# Binding the C-terminal domain of a bacterial AMP-binding enzyme

The site on this bacterial AMP-binding enzyme C-terminal domain mixes leucine-rich helix and strand surfaces with acidic side chains and histidines. A binder has to cover the greasy parts without leaving the neighboring polar groups stripped of water and unpaired.

Target sequence: MFNAHPDVKRTALVGVGREPVLCVEKEPGTKSTKEELTKELLALGARHEHTRRVKTVLFHPSFPVDIRHNAKIVREKLAVWAAQRLA

The starting design, a 64-residue helical minibinder: QRAVHLMVGLLRAWHNYAVDEGSEDRSMWRYFYSIAETLTKETTSKHDLRILQDIMATIKRILQ

This is the structural model for those sequences.
Amino acid sequence: MFNAHPDVKRTALVGVGREPVLCVEKEPGTKSTKEELTKELLALGARHEHTRRVKTVLFHPSFPVDIRHNAKIVREKLAVWAAQRLA
Amino acid sequence: QRAVHLMVGLLRAWHNYAVDEGSEDRSMWRYFYSIAETLTKETTSKHDLRILQDIMATIKRILQ
């Protein structure tokens, strides 16, 4: 792949109930597994006071984005999706 | 490098979530800014650097 650094294409936090849920879109072609990424992300989050509240990581195959520029993640759609996955 | 990239992603997720909620927690914003500053010194990715710079600019406006 042209850039060896990114294993994660996009991330977003959404609220499901009162819980912050981290949604991740994996970079295509990366060798890292979902399990490896989850462990690393939770470990990194646990090191900081504000981010240690995140206990749930979900993987979405392709984030819903604004089709005009692909610049903005549609968090409302992600939140609905996350709620359905956790129900 | 991998840990730095993942931390940029995590910071971006928290930052954007707090922006959308309209958070007025100034100590949290200062903390996010300090993490972003540290990451700008550690990253070799121009893509991640751009993300961090945007985050820092936004926080400056929030704290102004």

All structures and outcomes here come from structure prediction, so real binding may differ. Substitutions are always in the binder, and each variant is built on and compared with the running best. At the outset this is the starting design, which the model cannot place reliably on the target.

## Binder helices 1 and 2

Tyr17Asn/Phe32Tyr is predicted to bind worse. It replaces a ring in helix 1 with a small amide and adds a hydroxyl in helix 2. With neither design placed reliably, there are no contacts to explain the difference.

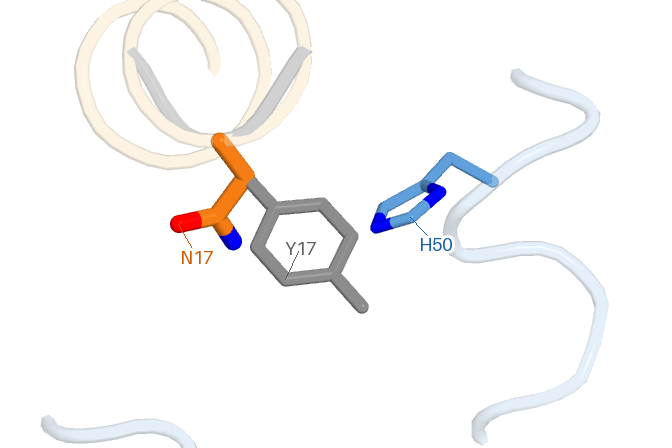
Tyr17Asn near target His50, with the old binder laid onto the new pose; old side chains are gray, new ones orange and target residues blue. The close-ups each come from a single predicted structure, whose polar contacts are dashed; the text follows the consensus of the predictions, so the two can differ.

Phe32Ile leaves predicted binding about the same. This helix 2 position stays hydrophobic, branched instead of aromatic, and the binding mode is still unresolved.

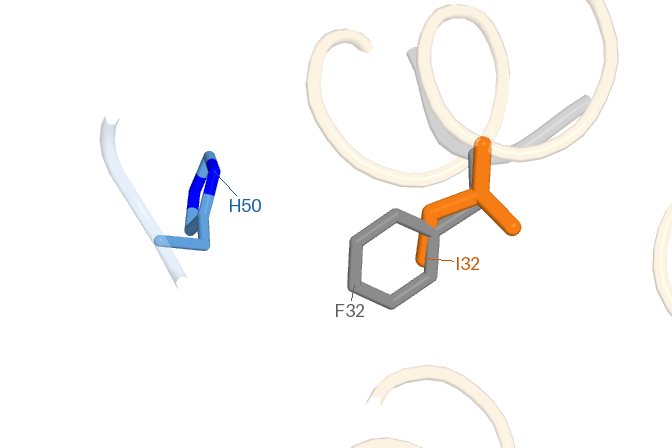
Phe32Ile beside target His50.

For Ala13Gly/Met28Phe, the predicted effect is negative. Glycine may loosen helix 1, and phenylalanine adds rigid bulk to helix 2, but no dependable pose is available to test either idea.

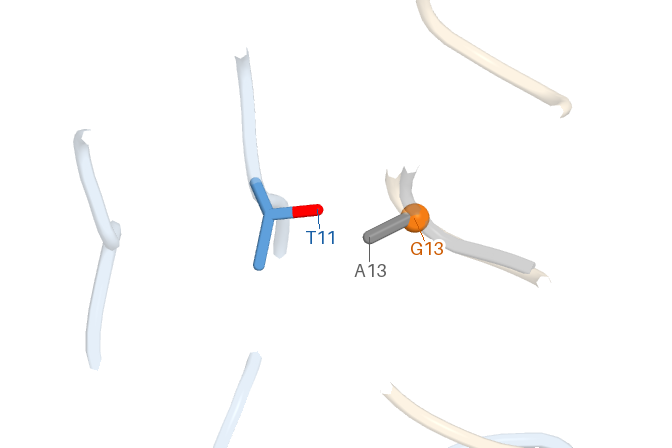
Ala13Gly near target Thr11, with the old binder laid onto the new pose.

Gln1Tyr/Met7Tyr is computed to be unfavorable. Aromatic rings at the N-terminus and in helix 1 leave the placement uncertain.

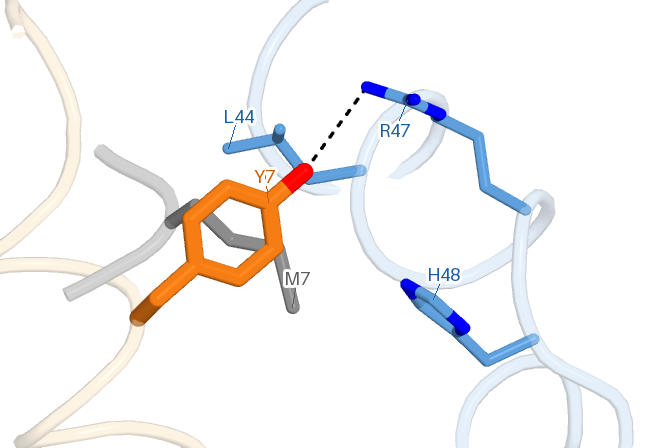
Met7Tyr with target Leu44, Arg47 and His48.

Gln1Met/Tyr31Phe is predicted to bind worse. Both substitutions remove polar groups, at the N-terminus and in helix 2, and no definite interface emerges.

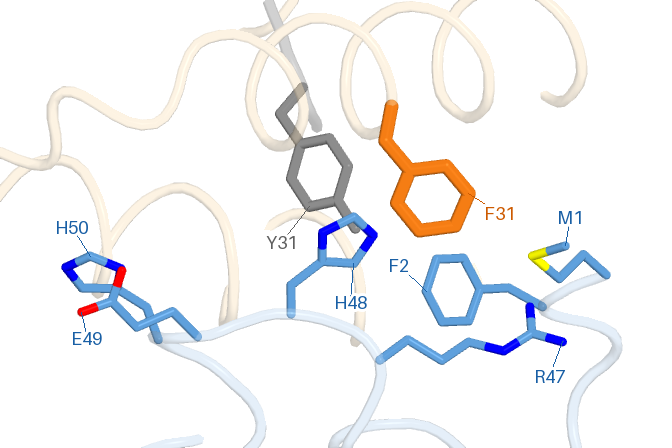
Tyr31Phe with target Arg47, His48, Glu49 and His50.

The predicted effect of Leu6Ile is negative. Isoleucine branches nearer the backbone and generally suits helices less well, a possible cost in helix 1 that the uncertain poses cannot confirm.

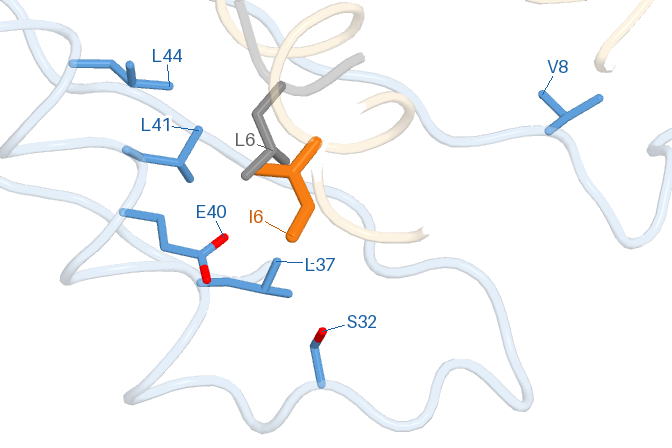
Leu6Ile among target Val8, Leu37, Glu40, Leu41 and Leu44.

Tyr31Phe on its own is computed to be unfavorable. Losing the hydroxyl is therefore enough to hurt, although no trustworthy contacts show why. The starting design remains the running best.

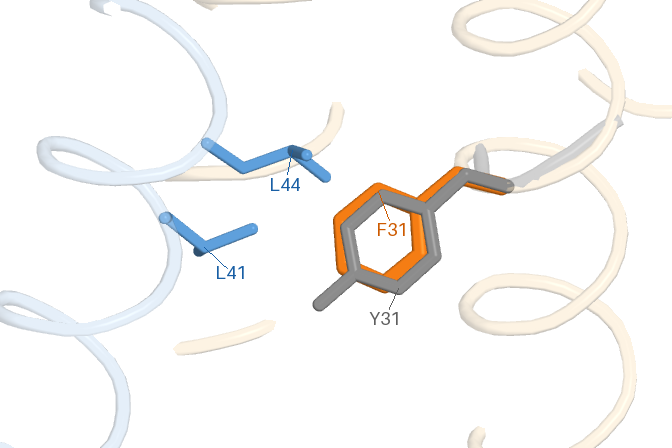
Tyr31Phe near target Leu41 and Leu44, with the old binder laid onto the new pose.

## The helix 1 face and other binder positions

Ala3Ser/Trp14Phe is predicted to bind far better and becomes the running best. The binder now takes a defined position, with both new helix 1 residues on the target: Ser3 touches Leu44, and Phe14 lies against Leu13, His50, Thr51 and Val54. The smaller ring may fit where tryptophan cannot, but the pair is tested together, so neither can take the credit alone.

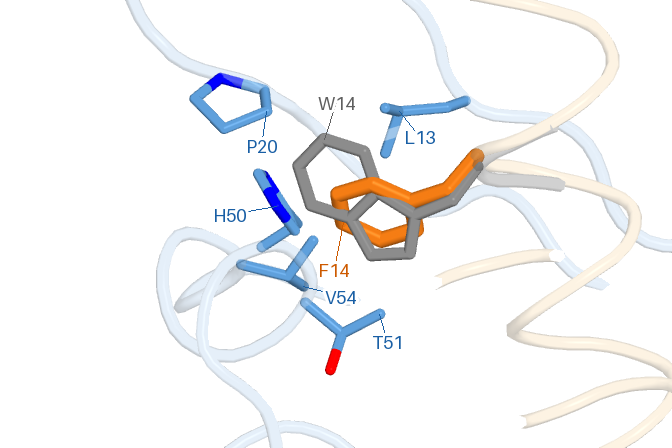
Trp14Phe with target Leu13, His50, Thr51 and Val54.

For Gly9Gln/Met28Gln, the predicted effect is strongly negative. Binder Gly9, in helix 1, makes a backbone hydrogen bond to target Thr11. Gln9 keeps it, adds another hydrogen bond to Thr11 and rests against target Val8 and Thr11. Binder position 28 touches target His50 both before and after. These contacts do not explain the loss; crowding at 9 or added polarity at 28 could contribute.

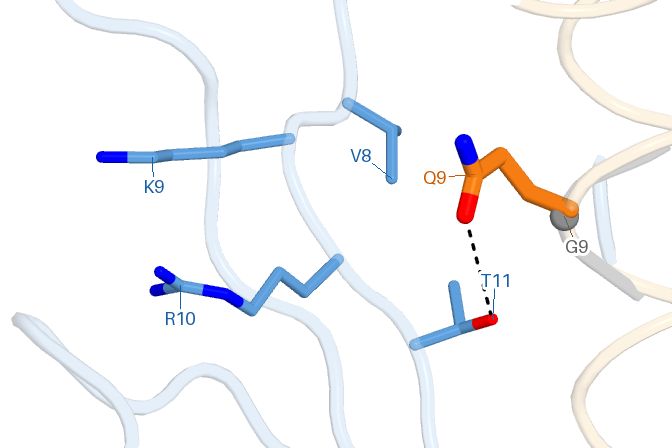
Gly9Gln beside target Val8, Lys9, Arg10 and Thr11.

Lys60Glu makes no appreciable predicted difference and is not kept. Neither side chain at this helix 3 position has a lasting contact with the target, which probably explains why charge reversal is tolerated.

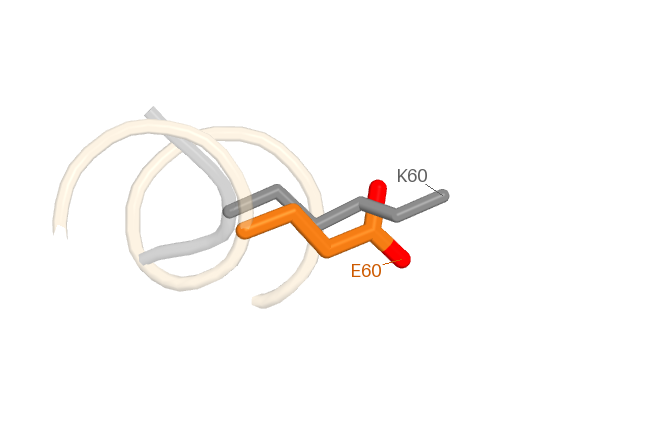
Lys60Glu, with no target residue near enough to draw.

Ala13Leu/Tyr31Lys is computed to be highly unfavorable. In the running best, Ala13 sits against target Thr11 and Ala12, while Tyr31 lies on target His48 and His50 and hydrogen-bonds to His48. The variant loses its defined pose. Leucine may be too large against the strand, or lysine may be a poor partner for the histidines.

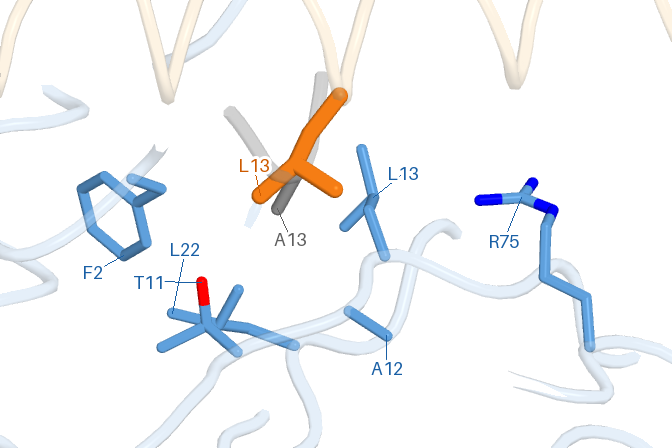
Ala13Leu with target Thr11, Ala12, Leu13 and Leu22.

## The acidic edge at target Asp7 and Glu40

Arg2Asn/Phe32His is predicted to bind much worse. Arg2, at the start of binder helix 1, forms salt bridges with target Asp7 and Glu40 and a hydrogen bond to target Ser32. Binder Phe32 leans on target His50. The variant cannot be placed reliably, perhaps because asparagine is too short for the acids or because histidine weakens the nonpolar contact at 32.

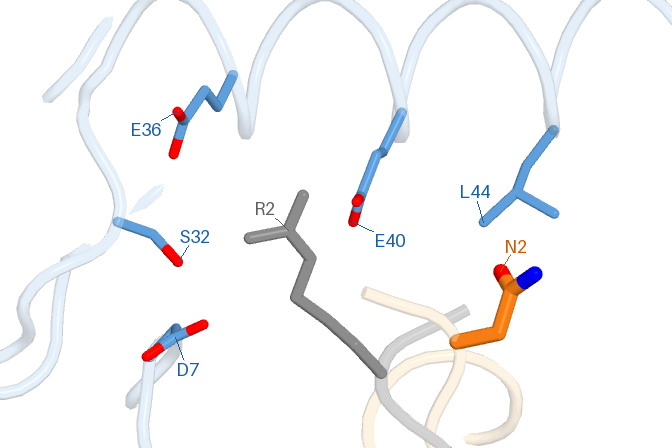
Arg2Asn with target Asp7, Ser32, Glu36 and Glu40.

With Arg2His/Thr44Met, the predicted effect is positive, and both substitutions enter the running best. His2 replaces arginine's salt bridges with hydrogen bonds to target Asp7 and Glu40, and the bond to target Ser32 goes. Binder Leu6 also gains contact with target Leu44. Binder position 44, in a loop, has no persistent target contact before or after. A compact donor at 2 may let helix 1 settle closer, though an indirect effect of Met44 cannot be excluded.

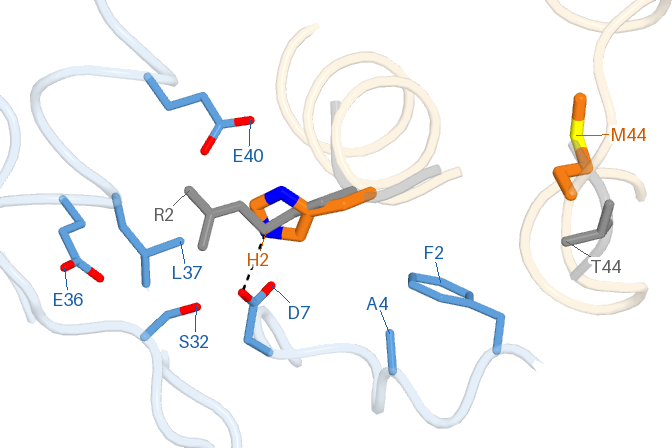
Arg2His/Thr44Met, with target Asp7, Ser32, Leu37 and Glu40.

## The strand around target Leu13

Ala13Thr/Tyr17Met is computed to be strongly unfavorable. In helix 1, Ala13 touches target Thr11 and Ala12, and Tyr17 covers target Leu13 and Val14; the variant has no dependable pose. As with Ala13Leu, added bulk at 13 may obstruct the strand, but the loss of the flat ring at 17 could equally be responsible.

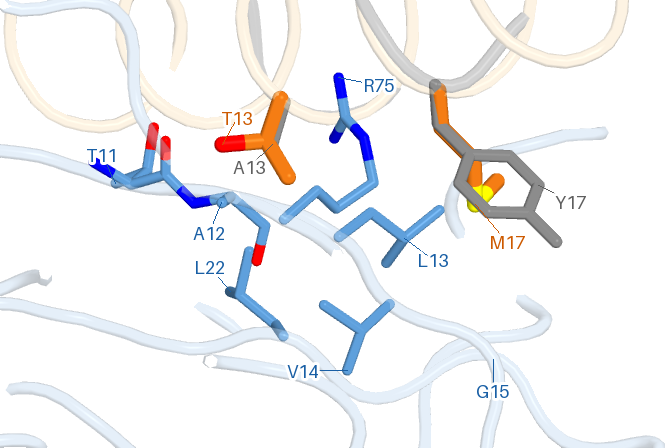
Ala13Thr/Tyr17Met near target Thr11, Ala12, Leu13 and Val14, with the variant laid onto the earlier design's pose.

Phe14Leu is predicted to bind far worse. Binder Phe14 spans target Leu13, His50, Thr51 and Val54, and with leucine the placement becomes uncertain. This single substitution suggests that hydrophobicity alone is insufficient. Phenylalanine may offer the right shape, with leucine too small and the original tryptophan possibly too large.

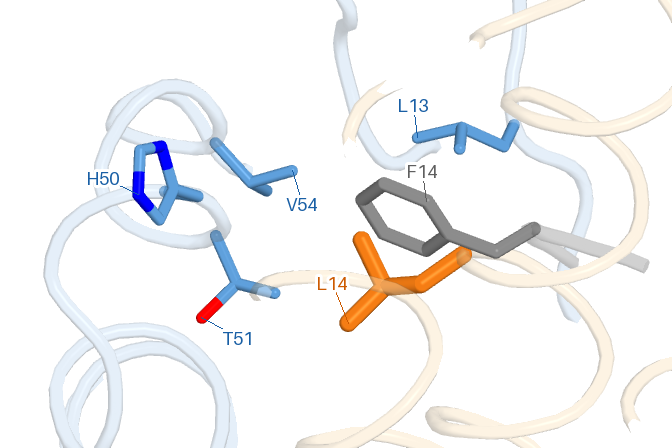
Phe14Leu with target Leu13, His50, Thr51 and Val54.

## The turn from target His48 to His50

Tyr31Glu is computed to be favorable and joins the running best. Binder Tyr31 lies on target His48 and His50 and hydrogen-bonds to His48. Glu31 gives up that bond but contacts His48, Glu49 and His50, hydrogen-bonding to the backbone of the latter two and to the His50 side chain. A carboxylate is a good acceptor for backbone amides, and this apparently outweighs the nearby negative charge of target Glu49. The gain comes despite lost contacts between binder Met7 and target His48, binder Leu10 and target Thr51, and binder Phe14 and target His50.

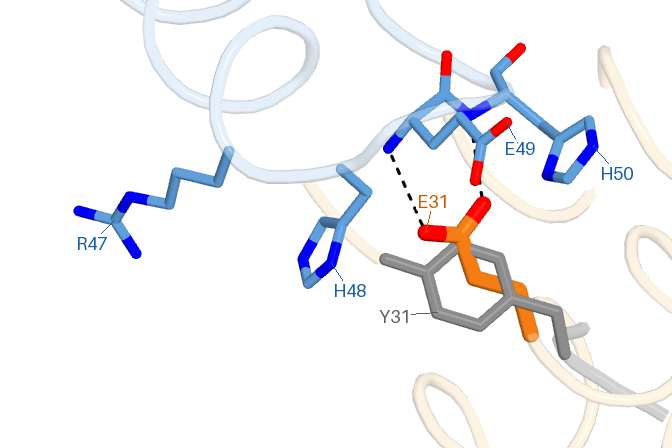
Tyr31Glu with target Arg47, His48, Glu49 and His50.

Phe14Pro/Glu31Arg has a strongly negative predicted effect. It removes the ring that meets target Leu13, Thr51 and Val54 and the carboxylate that bonds to target Glu49 and His50, leaving no reliable pose. Proline tends to break helices, and arginine donates hydrogen bonds where glutamate accepts them, so either could account for the result.

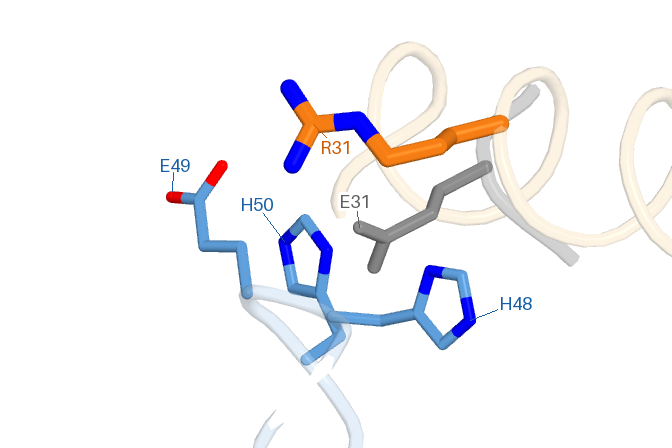
Glu31Arg near target His48, Glu49 and His50, with the variant laid onto the earlier design's pose.

Glu31Leu is predicted to bind much worse. Leucine removes the charge repulsion with target Glu49, but its side chain cannot hydrogen-bond to the turn, and the defined pose is lost. Together with the earlier phenylalanine result, this suggests that position 31 needs an oxygen able to hydrogen-bond.

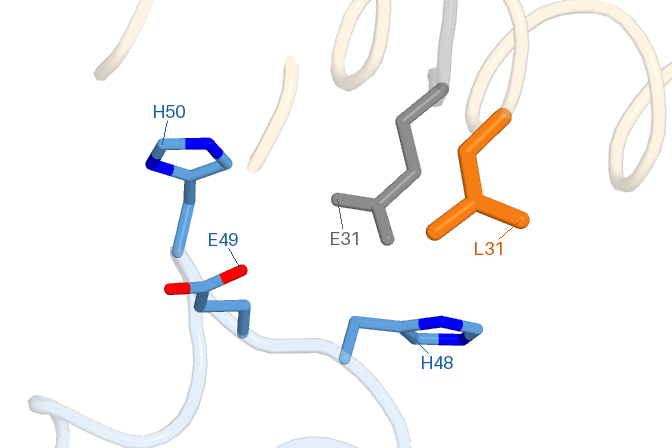
Glu31Leu with target His48, Glu49 and His50.

## What the target wants

The best design overall carries Arg2His/Ala3Ser/Trp14Phe/Tyr31Glu/Thr44Met. It is predicted to bind far better than the start, with a confidently modelled interface.

Its sequence: QHSVHLMVGLLRAFHNYAVDEGSEDRSMWREFYSIAETLTKETMSKHDLRILQDIMATIKRILQ

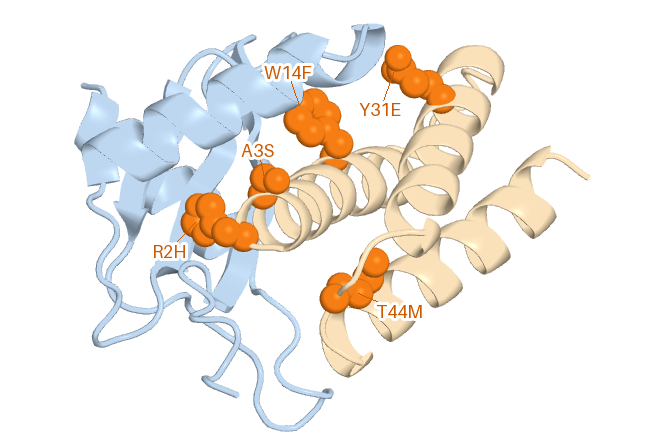
The whole final complex, with the target pale blue, the binder pale orange and side chains that differ from the start as orange spheres.

The predictions favor a hydrophobic face on binder helix 1. Leu6, Met7 and Leu10 gather around target Leu44, Phe14 meets target Leu13, Thr51 and Val54, and Tyr17 covers target Leu13 and Val14. The clearest preference here is for phenylalanine over leucine at 14. Small residues at binder positions 9 and 13, beside target Thr11, also appear to be favored, although that evidence comes from paired substitutions.

Polar partners line the edges. Binder His2 hydrogen-bonds to target Asp7 and Glu40, His5 bonds to the backbone of target Val8, and Asp20 forms a salt bridge with target Arg75; the last two binder positions are untested. On helix 2, the predictions favor the hydrogen-bond acceptor Glu31 at the target's His48 to His50 turn, with binder Met28, Phe32 and Ile35 resting on the histidines.

The predictions argue against an aliphatic residue at 14 and a purely nonpolar one at 31. Less certainly, they disfavor extra bulk at 9 or 13, proline at 14 and a positive charge at 31.